# Designing a nanobody against a Bacillota LprI-like protein

The target is a lysozyme inhibitor LprI-like N-terminal domain-containing protein from Bacillota.

Target sequence, possibly a single domain of the protein: MKIAASKSYELWDAELNKIYGVLKQNLSKNEMEALKQKQRQWINYRDSQAEEAFNSVGRGTMGPLLEMETKASLTKDRCYELVDLYMK

Starting nanobody (the binder), numbered sequentially rather than by an antibody scheme: EVQLVESGGGLVQAGGSLRLSCAASGFTLSNKIMYWYRQAPGKEREWVAAIMSGGRTFYADSVKGRFTISRDNSKNTVYLQMNSLKPEDTAVYYCNVPGEDRDGYWQNYWGQGTQVTVSS

Co-folded model of the target and the binder:
């Protein structure tokens, strides 16, 4: 599961970057500036939630696994959210 | 087995047109996001166009007004109509479909690419 979680995050992060790149070239300047600020806030939120997941368990391999699973899940959710908001 | 096959590339003079096809097998395109990317020699792969599951389309600034992406769900195929071609459009063109594998994990599927060469 550790290998699968890391690959899952990597693939969702790549998809998020593709979505962001499409929007960067297709949103108005005002919409893109707002999205840019929301993305910064979202990154902080994602990292904070992943850190909480890491800290929720004891020592060993569970902390890093939960951290990575949390990053993957939140990144997946963000991909769907951006598509719903801007690309439907 | 998921497979994407691009076709329709070739040599064309500047100002000309080509229509690229991306035929999919092993899954249904009708509910997928489809991207076209291209890669020129010595450069990084760059995004060209996208079509959403609902049919809405998006284009890179460098191709807006010249390229049109479309989808024919009955043929499980996506097209890129390329008009007013410029030498700068010379690249290998790839189609890309993100999707879930049989285990539910997200995957990026890429075709092998089709060469487009635009001469002056």
């Amino acid at each position: 599961m550790k290998i699968a979680a890391s690959k899952s995050y990597e693939l969702w992060d790549a998809e998020l970057n593709k979505i962001y790149g499409v929007l960067k070239q297709n949103l108005s300047k005002n919409e893109m500036e707002a999205l840019k600020q929301k993305q910064r806030q979202w990154i902080n939120y994602r990292d904070s939630q992943a850190e909480e997941a890491f800290n929720s368990v004891g020592r060993g391999t569970m902390g890093p696994l939960l951290e990575m699973e949390t990053k993957a899940s939140l990144t997946k959710d963000r991909c769907y959210e951006l598509v719903d908001l801007y690309m439907k | 087995e998921v497979q994407l096959v691009e076709s329709g590339g070739g040599l064309v003079q500047a100002g000309g047109s080509l229509r690229l096809s991306c035929a999919a097998s092993g899954f249904t395109l009708s509910n997928k996001i489809m991207y076209w990317y291209r890669q020129a020699p010595g450069k990084e792969r760059e995004w060209v166009a996208a079509i959403m599951s609902g049919g809405r389309t998006f284009y890179a600034d460098s191709v807006k007004g010249r390229f049109t992406i479309s989808r024919d769900n009955s043929k499980n195929t996506v097209y890129l109509q390329m008009n007013s071609l410029k030498p700068e459009d010379t690249a290998v063109y790839y189609c890309n479909v993100p999707g879930e594998d049989r285990d539910g994990y997200w995957q990026n599927y890429w075709g092998q690419g089709t060469q487009v060469t635009v001469s002056s």

All structures and outcomes below are predictions from a structural model, plausible but not tested by experiment.

## Trial 1: W106Y, N108D

The CDR3 mutations W106Y and N108D are predicted to improve binding. Binder Y106 rests against target L11, W12 and E15, as the tryptophan did. D108 turns a hydrogen bond with target K18 into a salt bridge, though it also brings a negative charge near target E15. Binder Y35 gains side-chain contact with E15. The salt bridge is a plausible source of the gain, but neither mutation is tested alone. Both enter the working design.

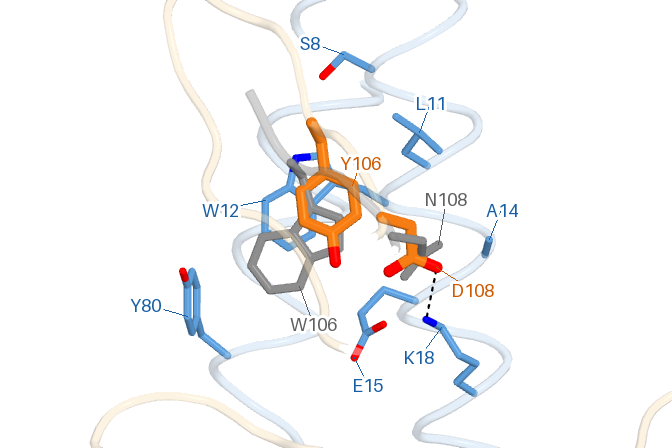
W106Y and N108D near target L11, W12, E15 and K18, with old side chains in gray, new ones in orange and target residues in blue. Only one of the repeated predictions is pictured each time, with dashes for its possible hydrogen bonds; the text goes by what most predictions agree on, which may be fewer bonds.

## Trial 2: P98L

With P98L in CDR3, the binder outperforms the working design in silico. The proline contacted only target E15, whereas leucine reaches A14, E15 and K18. The binder settles into a different pose, and its M52 now meets target V83. The longer nonpolar side chain probably covers more of the target helix, and losing the proline ring may also free the loop. L98 is kept.

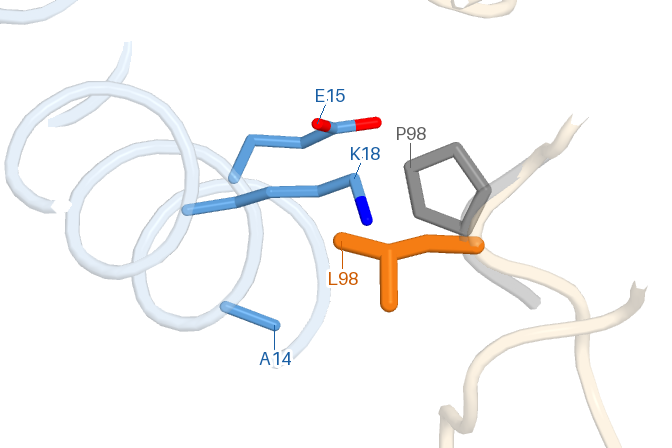
P98L beside target A14, E15 and K18, with the old binder overlaid on the new pose.

## Trial 3: K32W, S53Y, Y106E

Together, K32W, S53Y and Y106E are predicted to improve binding. In CDR1, K32 only grazed target L11. W32 lies against target W12, E15, C79, Y80 and V83 and hydrogen-bonds to E15, a setting that suits a broad ring with a polar NH. In CDR2, Y53 gives up the serine's hydrogen bond to target Y80 and finds no lasting partner.

Binder Y106, most recently against target E10 and L11, becomes a glutamate that hydrogen-bonds to S8 and W12 and leans on W12. Binder I33 gains target I19 and M87, and binder Y35 gains V22. W32 looks like the main contributor, but the trial does not separate the mutations. All three are carried forward.

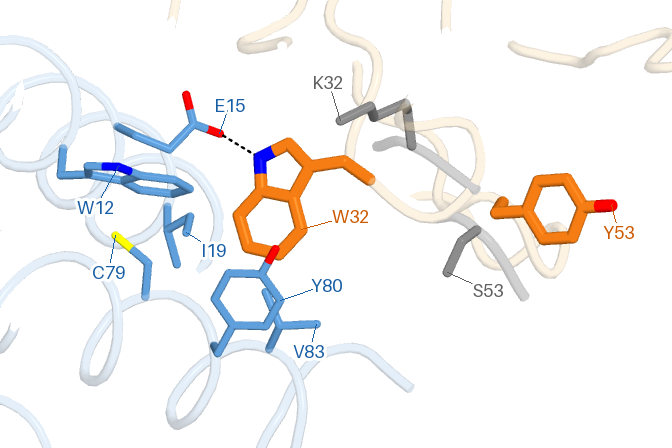
K32W and S53Y with target W12, E15, I19, C79, Y80 and V83, the old binder overlaid on the new pose.

## Trial 4: Y35R, Y59T, E106K

The combination Y35R, Y59T and E106K underperforms badly in silico. In the working design, CDR1 residue Y35 hydrogen-bonds to target E15 and covers E15, K18 and V22, while the backbone of CDR2 residue Y59 bonds to target N26. The variant cannot be placed reliably, so its contacts are unknown. Arginine may be repelled by target K18, and lysine cannot accept hydrogen bonds as E106 does. The mutations are discarded.

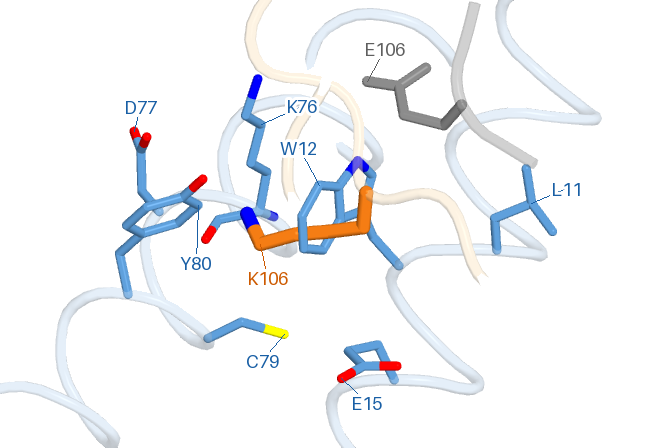
E106K near target L11, W12, K76 and Y80, with the variant overlaid on the working design's pose.

## Trial 5: R56V, F58N

R56V and F58N, both in CDR2, are predicted to impair binding severely. Binder R56 hydrogen-bonded to the backbone of target Y86 and K88 and touched M87, while F58 lay across target V22, N26 and M87. No dependable pose emerges for the variant. Valine cannot make the arginine's side-chain bonds, and asparagine is probably a poor cover for the nonpolar V22 and M87. Neither is kept.

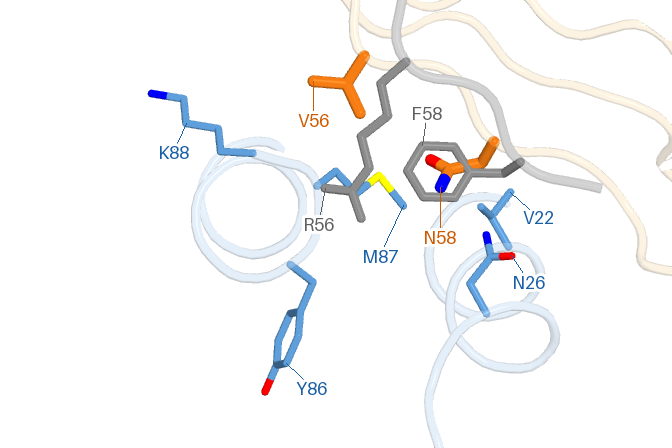
F58N and R56V with target V22, N26, Y86, M87 and K88.

## Trial 6: Y35L, F58I, Y59L

A variant with Y35L, F58I and Y59L falls far behind the working design in silico. Its placement on the target is uncertain. The new side chains are all hydrophobic, but they lack the flat rings that binder Y35 and F58 laid against target V22, and leucine cannot replace Y35's hydrogen bond to target E15. Hydrophobicity alone appears insufficient for this group of positions, and the set is dropped.

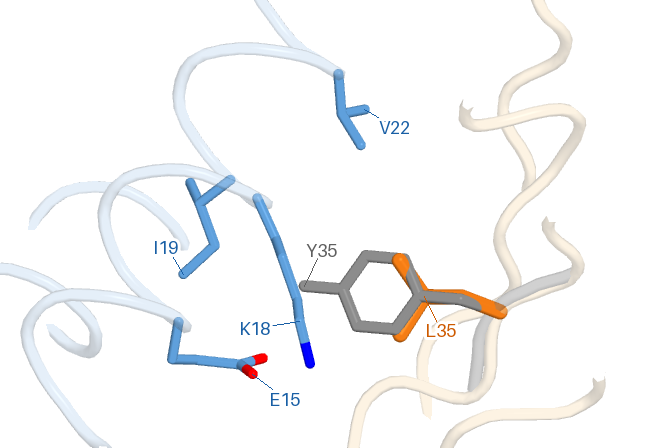
Y35L near target E15, K18, I19 and V22, with the variant overlaid on the working design's pose.

## Trial 7: W32K, M52F, E106Y

Predicted binding drops sharply with W32K, M52F and E106Y. Binder K32 holds none of the tryptophan's contacts, and Y106 swaps the hydrogen bonds to target S8 and W12 for contact with K7, E10 and L11. In CDR2, F52 adds target I19 to the methionine's V83 and M87.

The pose moves, bringing new hydrogen bonds from binder Y37 to target K18 and from the W47 backbone to target Q25. However, binder I33 loses M87, Y35 loses its packing against E15, and R56 loses its bond to Y86. Since two mutations undo parts of trial 3, the result supports W32 and E106 jointly, though F52 may share the blame. The working design stands.

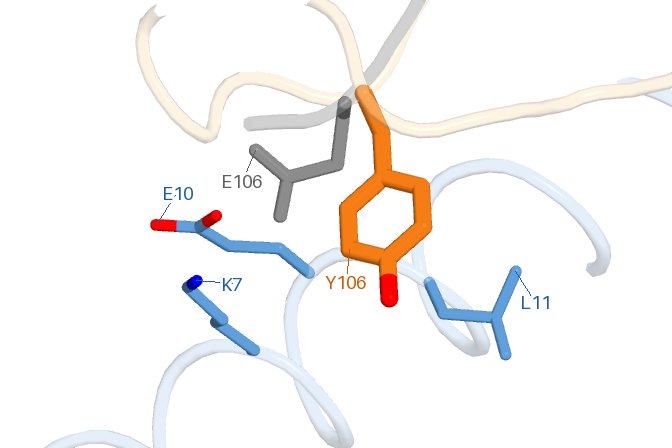
E106Y beside target K7, E10 and L11, with the old binder overlaid on the new pose.

## Trial 8: W32R, M52K, L98K

Introducing W32R, M52K and L98K is predicted to impair binding greatly. The model finds no trustworthy arrangement for this complex. Binder W32 and M52 both met target V83, and L98 had come to rest against target L11, W12 and E15. Three positive charges on this largely nonpolar surface would probably be costly to bury, even with E15 nearby. None is retained.

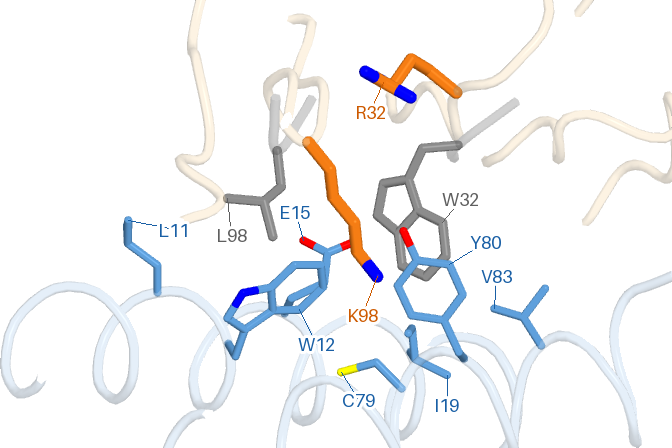
W32R and L98K near target L11, W12, E15, Y80 and V83, with the variant overlaid on the working design's pose.

## Trial 9: M52N

M52N leaves predicted binding about the same. The methionine's nonpolar contacts with target V83 and M87 give way to a hydrogen bond from asparagine to the M87 backbone. The two interactions may be of similar value, or the position may simply contribute little. The working design keeps M52.

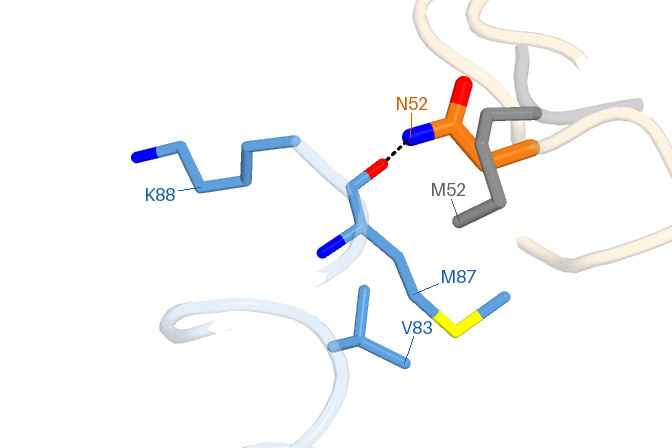
M52N beside target V83, M87 and K88.

## Trial 10: I33Q, Y35L, Y59K

With I33Q, Y35L and Y59K, the binder substantially underperforms in silico. In CDR1, Q33 hydrogen-bonds to target E15 but abandons the isoleucine's contacts with I19 and M87. L35 only brushes target K18 and V22 and lacks the tyrosine's bond to E15. Binder K59 preserves the backbone bond to target N26, so the two CDR1 mutations are the likelier cause. The variant is set aside.

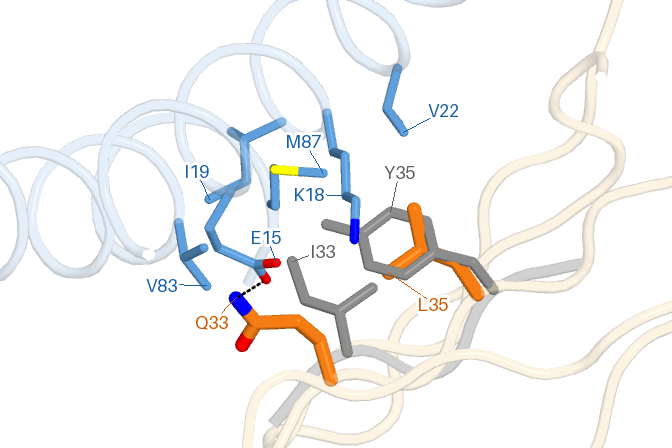
Y35L and I33Q with target E15, K18, I19, V22 and M87.

## Trial 11: F58M, E106H, D108L

F58M, E106H and D108L are predicted to weaken binding considerably. The variant has no well-defined pose to inspect. It gives up the binder's ring against target V22 and M87, the carboxylate bonded to S8 and W12, and the salt bridge to K18. Any relief from removing the charge beside target E15 appears too small to compensate. The mutations are not adopted.

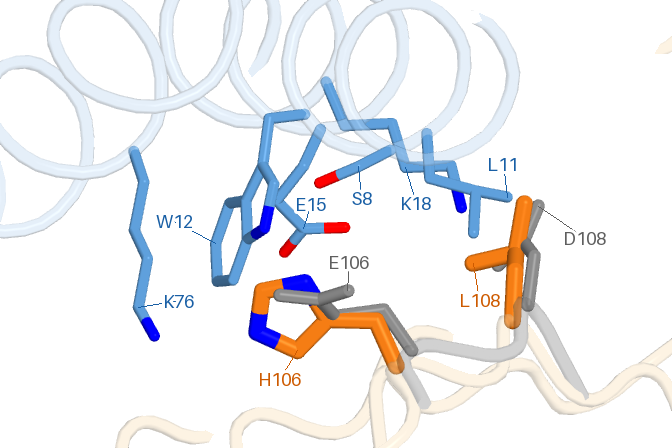
E106H and D108L near target S8, W12, E15 and K18, with the variant overlaid on the working design's pose.

## Trial 12: I33T

On its own, I33T is predicted to impair binding severely. Threonine is branched like isoleucine but smaller and more polar, and it maintains no contact with target I19 or M87. The neighboring binder W32 also loses target W12 and E15, including its hydrogen bond, while binder Y53 picks up V83. This suggests that I33 both covers a hydrophobic patch and helps seat W32. Isoleucine stays.

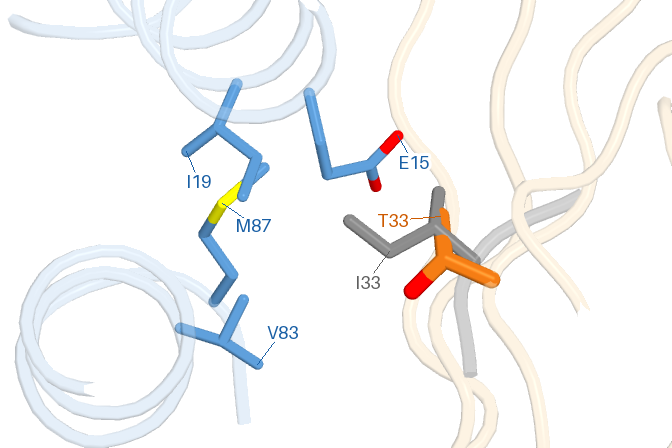
I33T with target E15, I19, V83 and M87.

## Trial 13: G54S, L98P, D108N

The set G54S, L98P and D108N fares far worse in silico than the working design. In CDR2, S54 just reaches target M87 and K88, where glycine made no lasting contact. Binder P98 retains target E15 but loses L11 and W12. N108 touches L11 and reduces the K18 salt bridge to a hydrogen bond. Binder E106 gains L11, and Y35 loses V22. The two reversions fit the gains of trials 1 and 2, although G54S could also contribute. All are rejected.

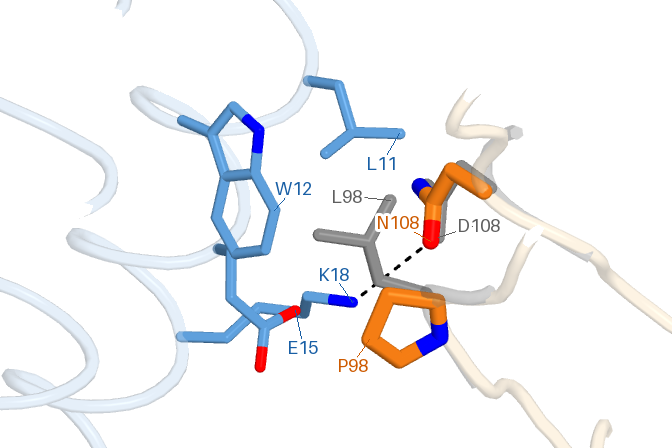
L98P and D108N beside target L11, W12, E15 and K18.

## Trial 14: W32M, Y35N, F58N

Combining W32M, Y35N and F58N brings a large predicted loss of binding. The binder's position becomes too uncertain to assign contacts. The three original rings covered a surface running from target W12 and Y80 to V22 and M87, and methionine and two asparagines probably cannot fill that space. The aromatic residues remain in the working design.

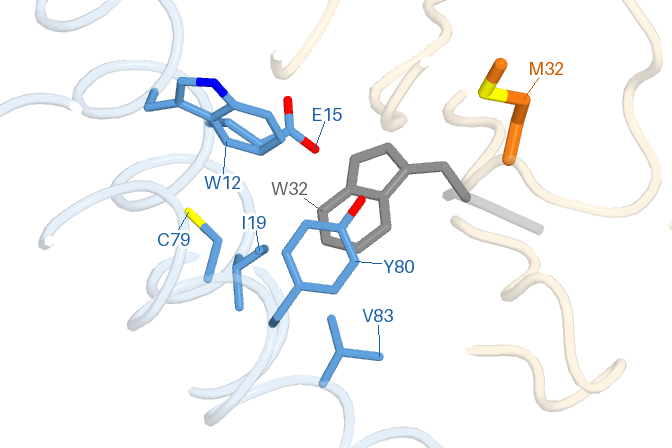
W32M near target W12, E15, C79, Y80 and V83, with the variant overlaid on the working design's pose.

## Trial 15: Q107K

The CDR3 mutation Q107K performs on a par with the working design in silico. Glutamine and lysine both merely skim target L11, so the added charge presumably sits at the edge of the interface with little to act on. Q107 is retained.

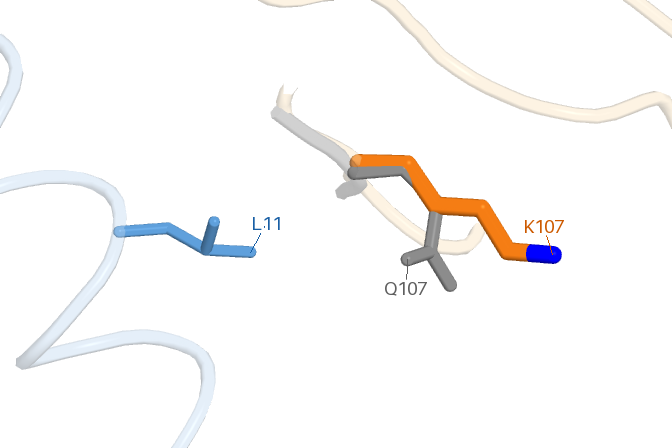
Q107K beside target L11.

## Trial 16: R56G

R56G makes little difference to predicted binding. Glycine only grazes target K88, giving up the arginine's contact with M87 and its hydrogen bonds to the backbone of Y86 and K88. The contacts do not explain this tolerance, though bonds to a chain end may be worth little. The result points toward F58N as the main problem in trial 5, without clearing valine at binder position 56. R56 stays.

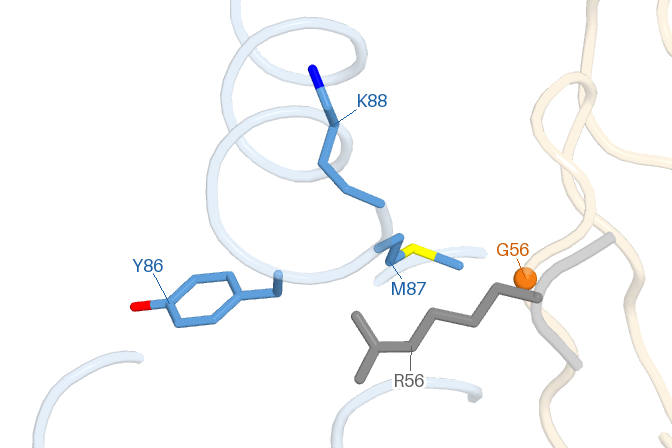
R56G with target Y86, M87 and K88.

## Trial 17: Y35S, F58M, Y59R

Y35S, F58M and Y59R together underperform by a wide margin in silico. Binder S35 hardly reaches target E15. M58 keeps target V22 and M87 and exchanges N26 for I19, while R59 loses the backbone bond to N26 and only brushes V22. In a displaced pose, the backbones of binder N31 and W32 bond to target K76 and Y80 respectively, and I33 meets W12, but W32 loses W12 and E15. The new contacts seem a poor substitute for the original aromatic fit, and the variant is dropped.

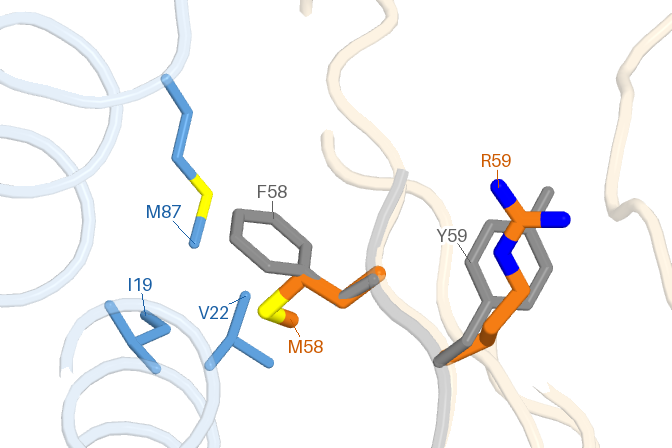
F58M and Y59R near target I19, V22 and M87, with the old binder overlaid on the new pose.

## Trial 18: W32Y, L98K, D108Y

A marked impairment of binding is predicted for W32Y, L98K and D108Y. Binder Y32, though aromatic, makes no persistent contact, while K98 touches the same target residues as leucine. Y108 forfeits the salt bridge but spreads over target L11, A14, E15 and K18 and hydrogen-bonds to E15. Meanwhile, binder I33 loses I19 and M87, and Y35 loses V22. Extra contact through CDR3 apparently cannot offset a loosened CDR1. The working design is unchanged.

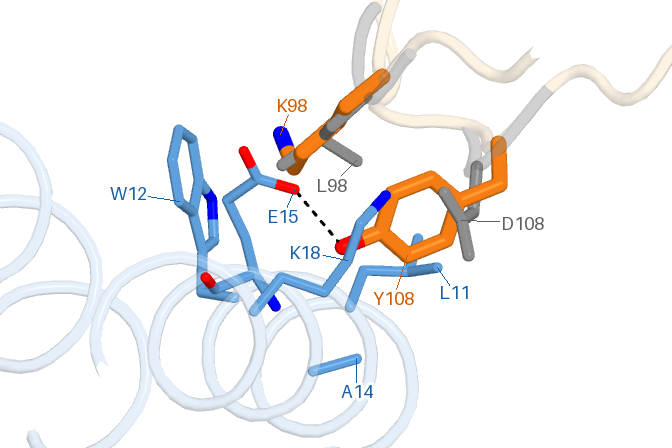
D108Y and L98K with target L11, W12, A14, E15 and K18.

## Trial 19: Y35T, E106D

Y35T with E106D is predicted to impair binding strongly. Binder T35 makes only glancing contact with target E15 and K18. D106 keeps the hydrogen bonds to target S8 and W12, adds a salt bridge to K76, lies against I3 and S8, and pairs with the I3 backbone. As the binder repositions, its I33 meets target W12 and E15, which W32 loses while gaining a backbone bond to Y80. Losing Y35 is the likelier cause, although the shorter acid could also pull the binder out of place. Neither mutation is kept.

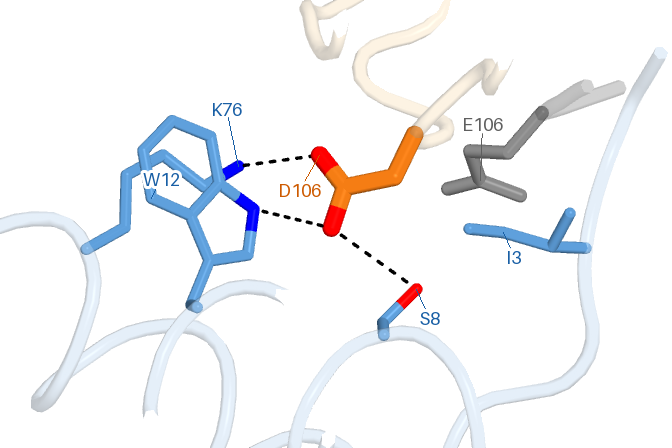
E106D near target I3, S8, W12 and K76, with the old binder overlaid on the new pose.

## The resulting design

The best design is the one from trial 3, carrying K32W, S53Y, P98L, W106E and N108D relative to the start. It far outperforms the starting nanobody in silico, and its interface is modelled with confidence.

Final sequence: EVQLVESGGGLVQAGGSLRLSCAASGFTLSNWIMYWYRQAPGKEREWVAAIMYGGRTFYADSVKGRFTISRDNSKNTVYLQMNSLKPEDTAVYYCNVLGEDRDGYEQDYWGQGTQVTVSS

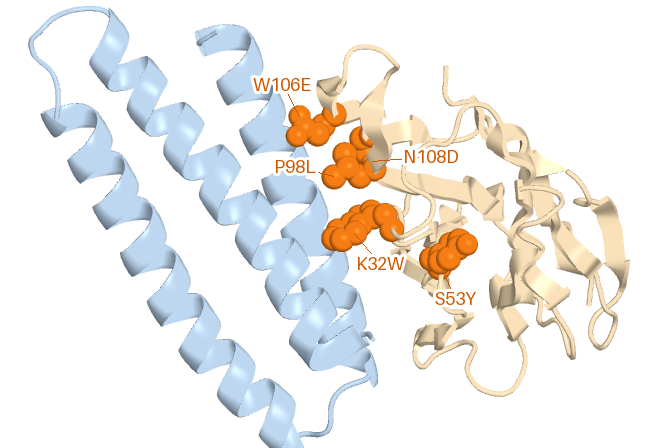
The whole final complex, with the target in pale blue, the binder in pale orange and side chains that differ from the start as orange spheres.

## What this target wants from a binder

The predictions favor a CDR1 that fits closely against the target's helices. Binder W32 covers target W12, C79, Y80 and V83, I33 covers I19 and M87, and Y35 covers K18 and V22, with both aromatic residues hydrogen-bonding to E15. The case for a hydrophobic side chain at 33 is the most direct, since a lone threonine is very costly. Every replacement of W32, Y35 or F58 in CDR2, whose ring lies on target V22 and M87, also fares poorly, but always alongside other mutations.

In CDR3, the predictions favor leucine over proline at 98 and, less cleanly, acids at 106 and 108, bonding to target S8 and W12 and to K18 respectively. Binder Y37 and N96 also engage K18, while W47, Y59, D61 and K64 meet the stretch around target Q25 and N26. Of these, only Y59 is varied, and its bond uses the backbone.

Binder positions 52, 56 and 107 each tolerate a substitution and appear to offer the most freedom. The predictions argue against shrinking the central aromatic residues, putting polar or positive side chains on the nonpolar patches beneath CDR1, and gaining contacts elsewhere at the expense of that loop's fit.